# Fitting a minibinder to a helical face of the anti-sigma-B factor antagonist

The surface covered by the binder lay across neighbouring helices of the anti-sigma-B factor antagonist of Staphylococcus aureus. It was largely nonpolar, with leucine, valine and isoleucine side chains set among glycines, which leave shallow spaces where another protein can approach closely. Polar and charged residues bordered this patch. The binder was a small helical protein of 70 residues.

Target sequence: MNLNIETTTQDKFYEVKVGGELDVYTVPELEEVLTPMRQDGTRDIYVNLENVSYMDSTGLGLFVGTLKALNQNDKELYILGVSDRIGRLFEITGLKDLMHVNEGTEVE

Starting binder sequence: LARRRRERPYTRAEIREIAREAWEEYRRRRARGMSPARAFGAILEELGPGESEASEAEIREFVRHFLRNP

Backbone model:
């Protein structure tokens, strides 16, 4: 299973649109994209999951790791387009208290 | 990770101990070469997301350990 990953660099943030399933087999592809963005200290990251049909705990691990790196540079992680099912994973882990899930100024 | 019993609410100290053990297991998996995302995900599944208020408390404390430590 492959991901569809589209990236856009905006003045104030990176935008990353993901399609497919996020699991142990596909997360490495997205991690390669996110790693330079979360390390460069220049921008917040918006990840749009509207076309993600499935996500498991490995996907959460990627986003927690991304949040950790961003916070070291005073940047934020926004997760958009999250279905009720995927949103429940963020809720029960407490991550909604630590990052912006289905929030923010840009929802497209 | 040891399975918990539900005969009474867990104390904060018990939750912190379980979360600490989870963090140590995360580190062991990382030391064996498992990626951060995969190691985190495996530990999260062992803690039982959505199973109870106790499991959610353990997961939240594990996440705090993860975010506080390099």
């Amino acid at each position: 299973m492959n991901l569809n990953i589209e990236t856009t660099t905006q003045d104030k943030f990176y935008e990353v649109k993901v399609g497919g399933e996020l699991d142990v087999y596909t997360v490495p592809e997205l991690e390669e994209v996110l790693t330079p963005m979360r390390q460069d200290g220049t921008r917040d990251i918006y990840v749009n999951l509207e076309n993600v049909s499935y996500m498991d705990s490995t996907g959460l691990g990627l986003f927690v790791g991304t949040l950790k790196a961003l916070n070291q540079n005073d940047k934020e992680l926004y997760i958009l387009g999250v279905s009720d099912r995927i949103g429940r994973l963020f809720e029960i882990t407490g991550l909604k208290d630590l990052m912006h899930v289905n929030e923010g100024t840009e929802v497209e | 990770l040891a399975r918990r019993r539900r005969e009474r609410p867990y104390t904060r100290a018990e939750i912190r101990e379980i979360a600490r053990e989870a963090w140590e297991e995360y580190r062991r998996r990382r030391a064996r070469g498992m990626s951060p995302a995969r190691a985190f995900g495996a530990i999260l599944e062992e803690l039982g997301p959505g199973e109870s208020e106790a499991s959610e408390a353990e997961i939240r404390e594990f996440v705090r350990h993860f975010l506080r430590n390099p």

Every structure and every effect on binding described here was predicted by computation, and none was measured.

In the starting model, the binder's second helix lay against the target from Ser57 to Val64. Its third helix reached target Ile92, Thr93 and Gly94 at one end and target Lys68 at the other. Each candidate was made from the best design so far, called the incumbent, and was compared with it.

## The contact helices and their scaffold

The first candidate combined alanine 37 to threonine, valine 63 to tryptophan and proline 70 to tyrosine. This variant was predicted to bind the target far worse, and it was discarded. Binder Ala37, in the second helix, had rested on target Gly61 and Leu62, while Val63 in the third helix and Pro70 at the binder's end had only grazed the target. The mutant could not be placed with confidence, so its contacts were unknown. All three side chains had grown, which made crowding plausible, but no single mutation could be blamed.

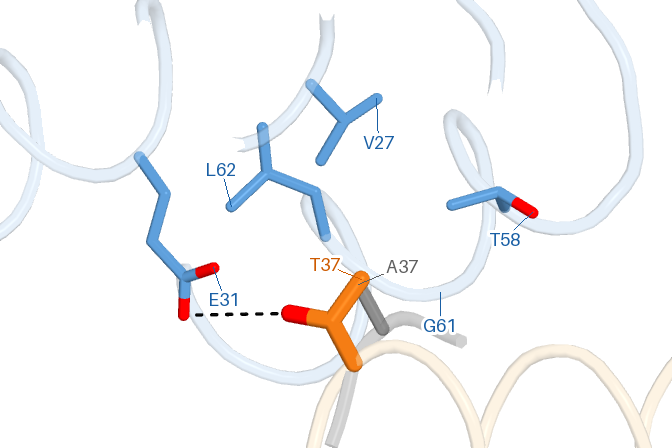
Alanine 37 to threonine, with the old side chain in gray, the new one in orange, and target Val27, Glu31, Thr58, Gly61 and Leu62 in blue. Here and below, any dashes link polar atoms that lie close in one sampled model; a bond that most other predictions lack is treated as absent in the text.

The mutation of glutamate 56 to asparagine enhanced predicted affinity, and this candidate became the incumbent. Both side chains, early in the third helix, lay against target Ile92. Binder Arg60 gained a hydrogen bond to the backbone of that isoleucine, while binder Pro49 drew away from it. A neutral amide may have been easier than a charged carboxylate to hold beside a nonpolar side chain, or it may have let Arg60 settle more favorably.

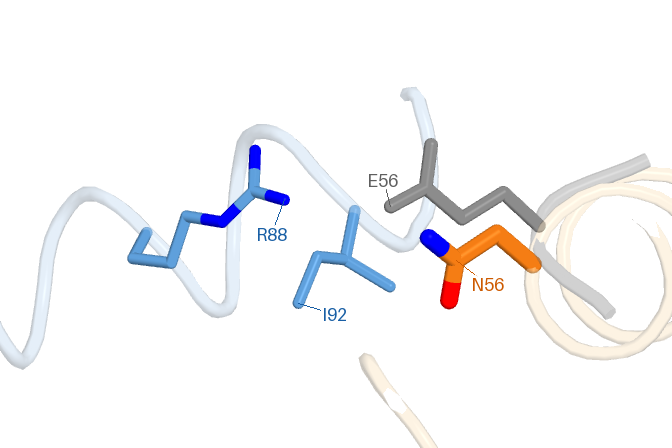
Glutamate 56 to asparagine, beside target Arg88 and Ile92.

For arginine 27 to glutamine, the result was that computed binding held about steady, and the incumbent was retained. This position lay in the first helix, where neither residue made lasting contact with the target. Binder Arg60 gained packing against target Ile92, without evident benefit.

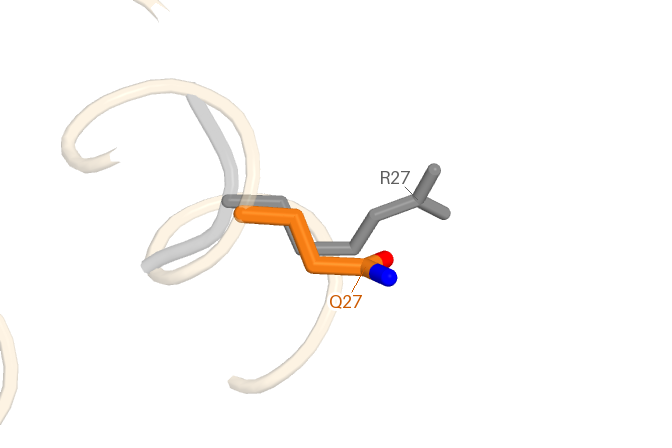
Arginine 27 to glutamine, with no target residue near enough to be drawn.

## The surfaces around target Lys68 and Ser57

The main point about leucine 67 to tyrosine was that it weakened the modelled interaction, so the leucine stayed. Near the end of the third helix, the leucine had leaned on target Lys68. Tyrosine kept that contact, reached target Leu67 and Leu98, and formed a hydrogen bond with target Asn71. However, binder Phe40, Leu44 and Phe66 lost their respective contacts with target Val64, Thr93 and Gly65. The larger ring appeared to gain its local contacts at the expense of the fit along both helices.

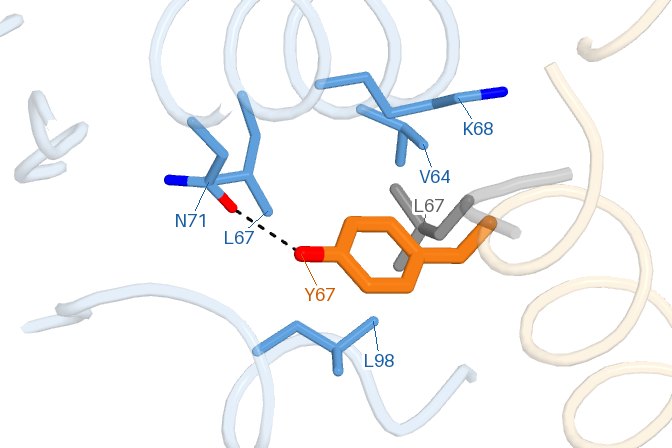
Binder leucine 67 to tyrosine, among target Val64, Leu67, Lys68, Asn71 and Leu98.

When it came to glycine 41 to leucine, leucine 67 to valine and proline 70 to tyrosine together, predicted binding became far worse, and none was kept. Binder Gly41, in the second helix, had just brushed target Ser57 and Thr58, while the other two positions lay by target Lys68. No reliable arrangement of the mutant complex emerged. A leucine might not have fitted where glycine allowed a close approach, although this candidate could not separate that effect from the others.

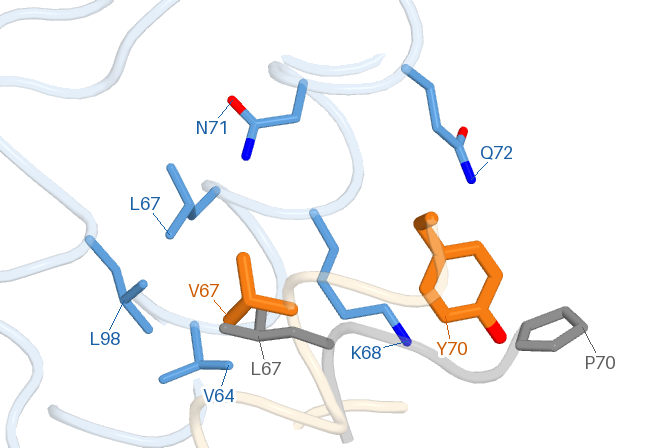
Binder leucine 67 to valine and proline 70 to tyrosine, near target Val64, Leu67, Lys68, Asn71, Gln72 and Leu98.

The glutamate 45 to methionine variant lost predicted affinity and was set aside. Either side chain reached from the second helix to target Ser57. Binder Gly41 gained a backbone hydrogen bond to that serine, and binder Ala37 and Leu44 gained packing, but binder Arg60 lost touch with target Thr93. These shifts did not clearly explain the loss. A carboxylate is a much better partner than a thioether for a serine hydroxyl, which may have mattered.

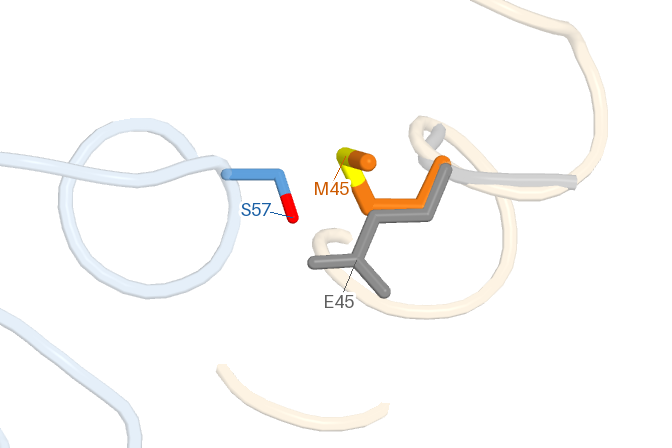
Glutamate 45 to methionine, next to target Ser57.

A variant carrying isoleucine 59 to glycine, leucine 67 to isoleucine and proline 70 to tyrosine was expected to bind far worse, and the incumbent stood. The new Ile67 and Tyr70 both formed backbone hydrogen bonds with target Lys68. Glycine, however, removed the third-helix side chain that had covered target Thr93. Binder Leu44 also left that threonine, and binder Phe40 left target Val64. Because glycine also tends to destabilize helices, it was a reasonable suspect, though it was never tested alone.

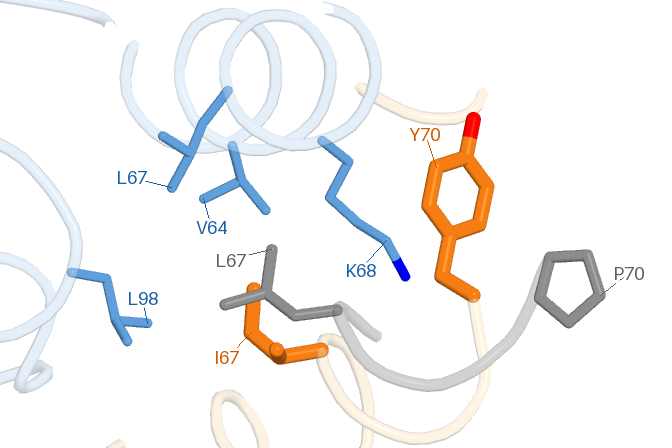
Binder leucine 67 to isoleucine and proline 70 to tyrosine, with target Val64, Leu67, Lys68 and Leu98.

## The rim of the interface and the loops

The combination of arginine 6 to tyrosine, glutamate 7 to aspartate and proline 36 to glutamate enhanced computed affinity, and all three were carried forward. Binder positions 6 and 7 lay in a loop with no persistent target contact before or after. At the start of the second helix, Pro36 had skimmed target Glu31, whereas Glu36 lightly touched target Arg38 and Gly65. Attraction between the new carboxylate and the arginine offered a possible explanation, but the contact was faint and the gain belonged to the set.

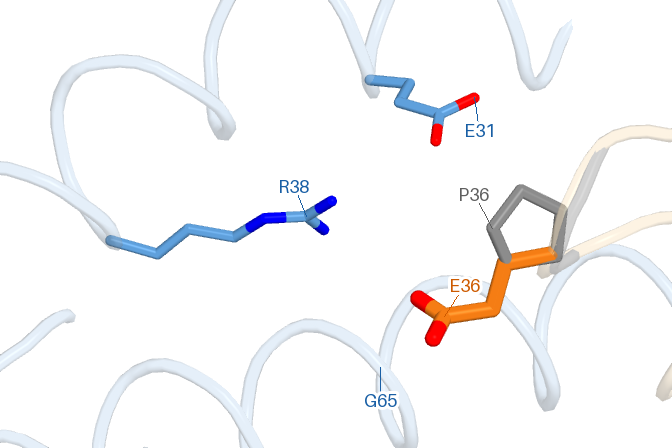
Proline 36 to glutamate, near target Glu31, Arg38 and Gly65.

For arginine 38 to alanine, proline 49 to leucine and valine 63 to threonine, the result was that predicted binding improved slightly, giving a new incumbent. Binder Arg38 had lain against target Val24, whereas the alanine only grazed target Thr58. In the loop between the contact helices, Leu49 settled onto target Ile92, which proline had scarcely reached. Binder Thr63, similar in shape to valine, kept a light touch on target Thr93 and Leu95. Binder Gly41 also gained a backbone hydrogen bond to target Ser57, and binder Leu44 shifted from target Thr93 to Leu60. The added nonpolar packing in the loop may have helped, but its share was unknown.

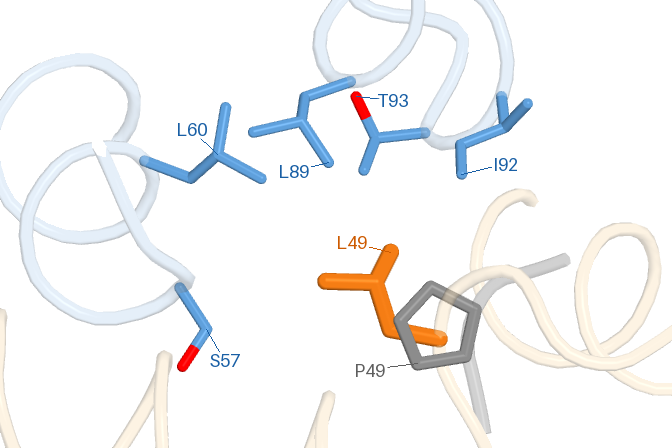
Proline 49 to leucine, with target Ser57, Leu60, Leu89, Ile92 and Thr93.

The main point about glutamate 61 to alanine was that it slightly strengthened the modelled interaction, and it was adopted. Neither residue at this third-helix position held a contact with the target. Binder Thr63 closed onto target Leu95, while binder Phe66 lost target Gly65. Alanine favors helix formation, so an indirect effect was conceivable, but the contacts gave no clear explanation.

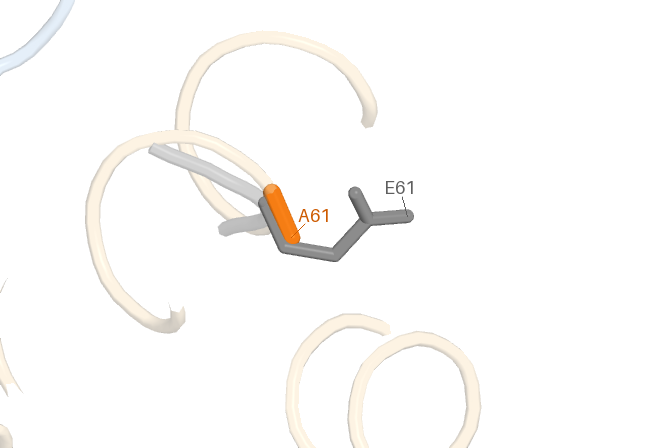
Glutamate 61 to alanine, with no target residue close enough to appear.

## The patch around target Leu60, Ile92 and Leu95

When it came to leucine 44 to methionine, predicted binding stayed about where it was, and leucine was retained. Both side chains extended from the second helix onto target Ser57 and Leu60, and packing elsewhere showed a mixture of gains and losses. The site seemed to accept either of these similarly sized nonpolar residues.

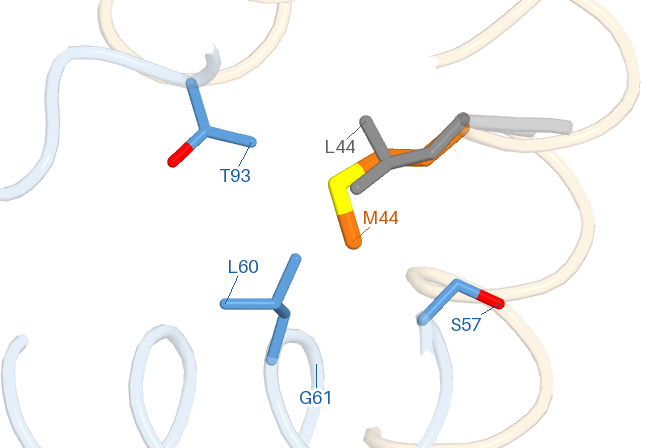
Leucine 44 to methionine, among target Ser57, Leu60, Gly61 and Thr93.

The asparagine 56 to glutamate variant, which restored the starting residue, lost computed affinity, so asparagine remained. Glutamate still met target Ile92. Binder Arg60 and Arg64 gained salt bridges to target Asp97, and Arg60 formed a hydrogen bond with the backbone of target Glu91. Yet binder Leu44, Leu49 and Arg60 lost their respective packing against target Ser57, Ile92 and Thr93. Exposed salt bridges compete with water and may have been poor compensation. The preference for asparagine had now appeared in both directions and in different sequence backgrounds.

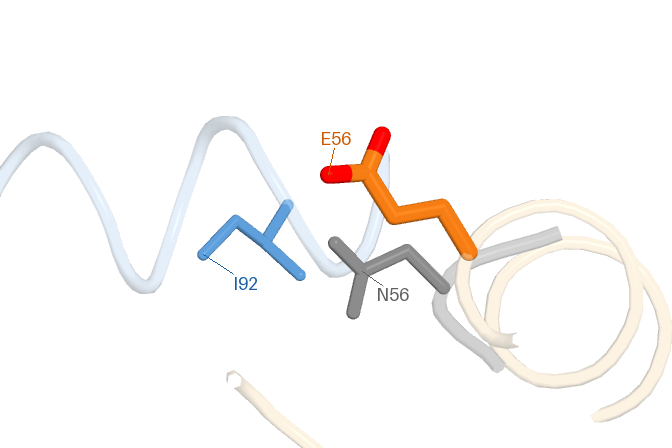
Asparagine 56 to glutamate, beside target Ile92.

The threonine 63 to tyrosine variant was predicted to bind far worse and was dropped. Threonine had rested on target Leu95, whereas tyrosine spread across target Thr93, Gly94, Leu95 and Leu98 and formed a hydrogen bond with the glycine's backbone. Meanwhile, binder Glu36 lost the salt bridge that it had by then formed with target Arg38, binder Ala37 left target Gly61, and binder Arg60 left target Gly94. The ring probably acted as a wedge, enlarging its own contact while displacing other parts of the binder.

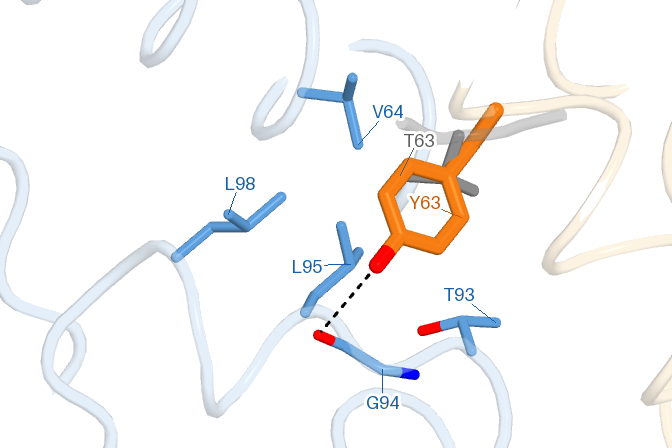
Threonine 63 to tyrosine, among target Val64, Thr93, Gly94, Leu95 and Leu98.

## Along the second and third helices

The mutation of alanine 54 to glutamate was roughly neutral with respect to predicted affinity and was not carried forward. Neither residue at this third-helix position engaged the target steadily, and no other contacts changed. The added charge presumably faced the solvent.

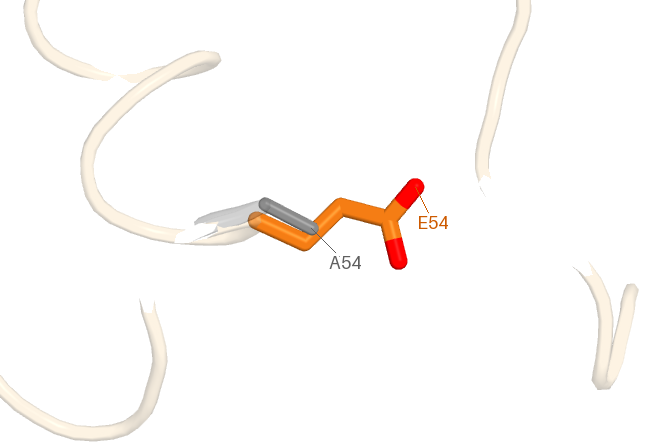
Alanine 54 to glutamate, with no target residue within drawing distance.

For alanine 37 to histidine, isoleucine 59 to threonine and asparagine 69 to tryptophan, the result was that modelled binding deteriorated sharply, leaving the incumbent in place. Histidine kept alanine's contacts with target Gly61 and Leu62, added target Val27 and Thr58, and formed a hydrogen bond with target Glu31, but the salt bridge from neighbouring binder Glu36 disappeared. Binder Thr59 only skimmed target Thr93, where isoleucine had packed. In the binder's tail, Trp69 preserved the backbone hydrogen bond to target Lys68. Excess bulk at position 37 and reduced nonpolar surface at position 59 were both plausible causes, and neither was isolated.

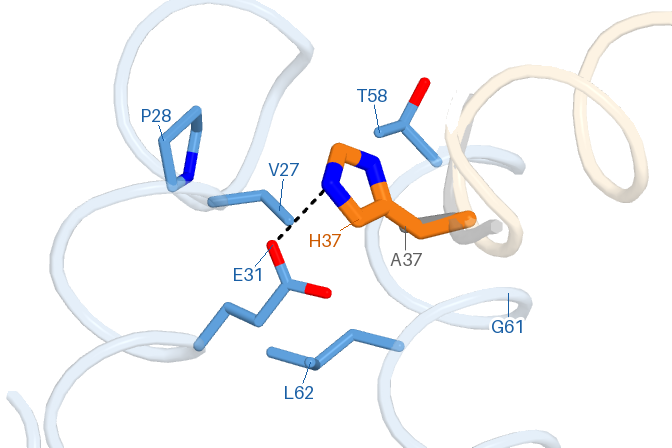
Alanine 37 to histidine, with target Val27, Pro28, Glu31, Thr58, Gly61 and Leu62.

The main point about glutamate 45 to serine, isoleucine 59 to leucine and proline 70 to alanine was that together they weakened the predicted interaction, and they were rejected. The short serine lost the hydrogen bond that binder Glu45 made to target Ser57 in the incumbent. Binder Leu59, branched differently from isoleucine, hardly reached target Thr93. Binder Ala70 gained packing and a backbone hydrogen bond at target Lys68, but binder Phe66 lost those same interactions, and the Glu36 salt bridge to the target was broken. Any of these losses could have contributed.

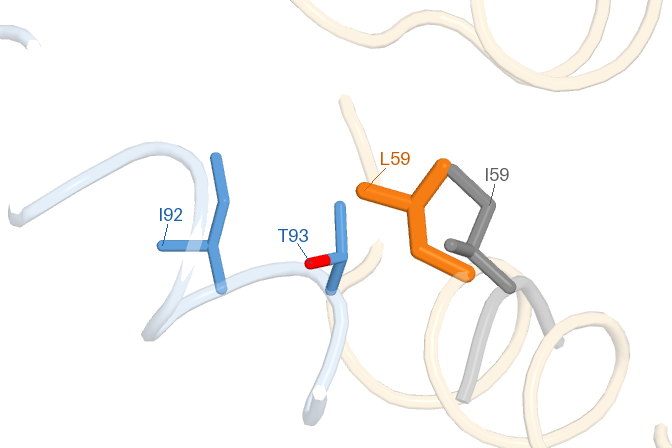
Isoleucine 59 to leucine, near target Ile92 and Thr93.

When it came to threonine 63 to asparagine, computed binding became worse, and threonine was kept. Asparagine maintained contact with target Leu95 and added a hydrogen bond to the backbone of target Thr93. Binder Phe40 gained target Leu60, but binder Leu44 and Asn56 parted from target Ser57 and Ile92, respectively. Taken with the earlier candidates, this suggested that the site suited a compact, branched side chain such as threonine or valine better than a more polar amide or a large ring.

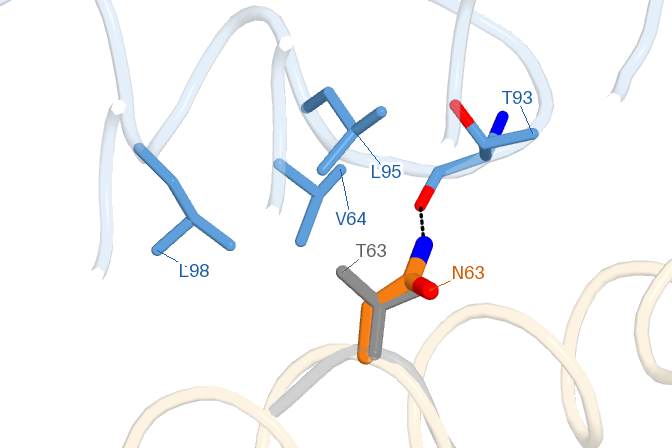
Threonine 63 to asparagine, among target Val64, Thr93, Leu95 and Leu98.

## The interface as a whole

The best design was the incumbent established by glutamate 61 to alanine, and it was predicted to bind far better than the starting design. It also carried Tyr6, Asp7, Glu36, Ala38, Leu49, Asn56 and Thr63.

Final binder sequence: LARRRYDRPYTRAEIREIAREAWEEYRRRRARGMSEAAAFGAILEELGLGESEASNAEIRAFTRHFLRNP

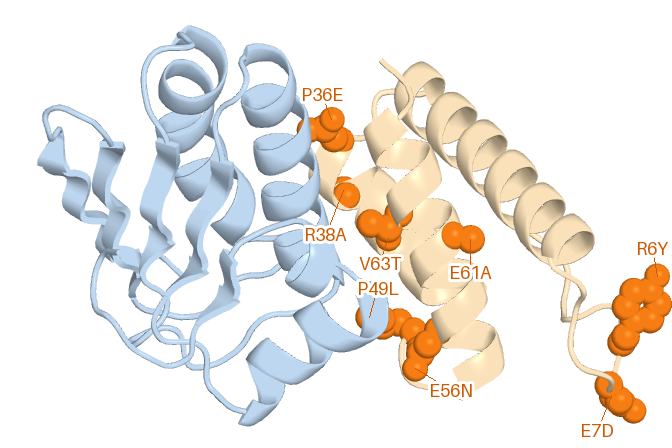
The final complex, with the target in pale blue, the binder in pale orange, and side chains that differ from the start as orange spheres.

On the binder's second helix, the predictions favored designs that kept Ala37 small against target Gly61 and Leu62, and Gly41 beside target Ser57, although larger residues were tried there only in combinations. Binder Phe40, which was never varied, covered target Gly61 and Val64, and either leucine or methionine served at position 44 against target Leu60. Polar contacts flanked this packing, with binder Glu36 paired to target Arg38 and binder Glu45, preferred over methionine, bonded to target Ser57.

From the connecting loop onward, the favored arrangement placed nonpolar Leu49 and neutral Asn56 on target Ile92, branched Ile59 on target Thr93, Arg60 across target Thr93 and Gly94, and compact Thr63 on target Leu95. Binder Phe66 and Leu67 supplied nonpolar cover for target Val64 and Lys68, while the backbones of binder Phe66 and Asn69 formed hydrogen bonds with that lysine.

The predictions disfavored glutamate at binder position 56, tyrosine or asparagine at 63, and tyrosine at 67. Every candidate that replaced Ile59 or introduced Tyr70 also fared worse, though always alongside other mutations. Above all, the predictions favored side chains that let both helices lie against the target together, since an extra hydrogen bond or salt bridge repeatedly failed to make up for packing lost elsewhere.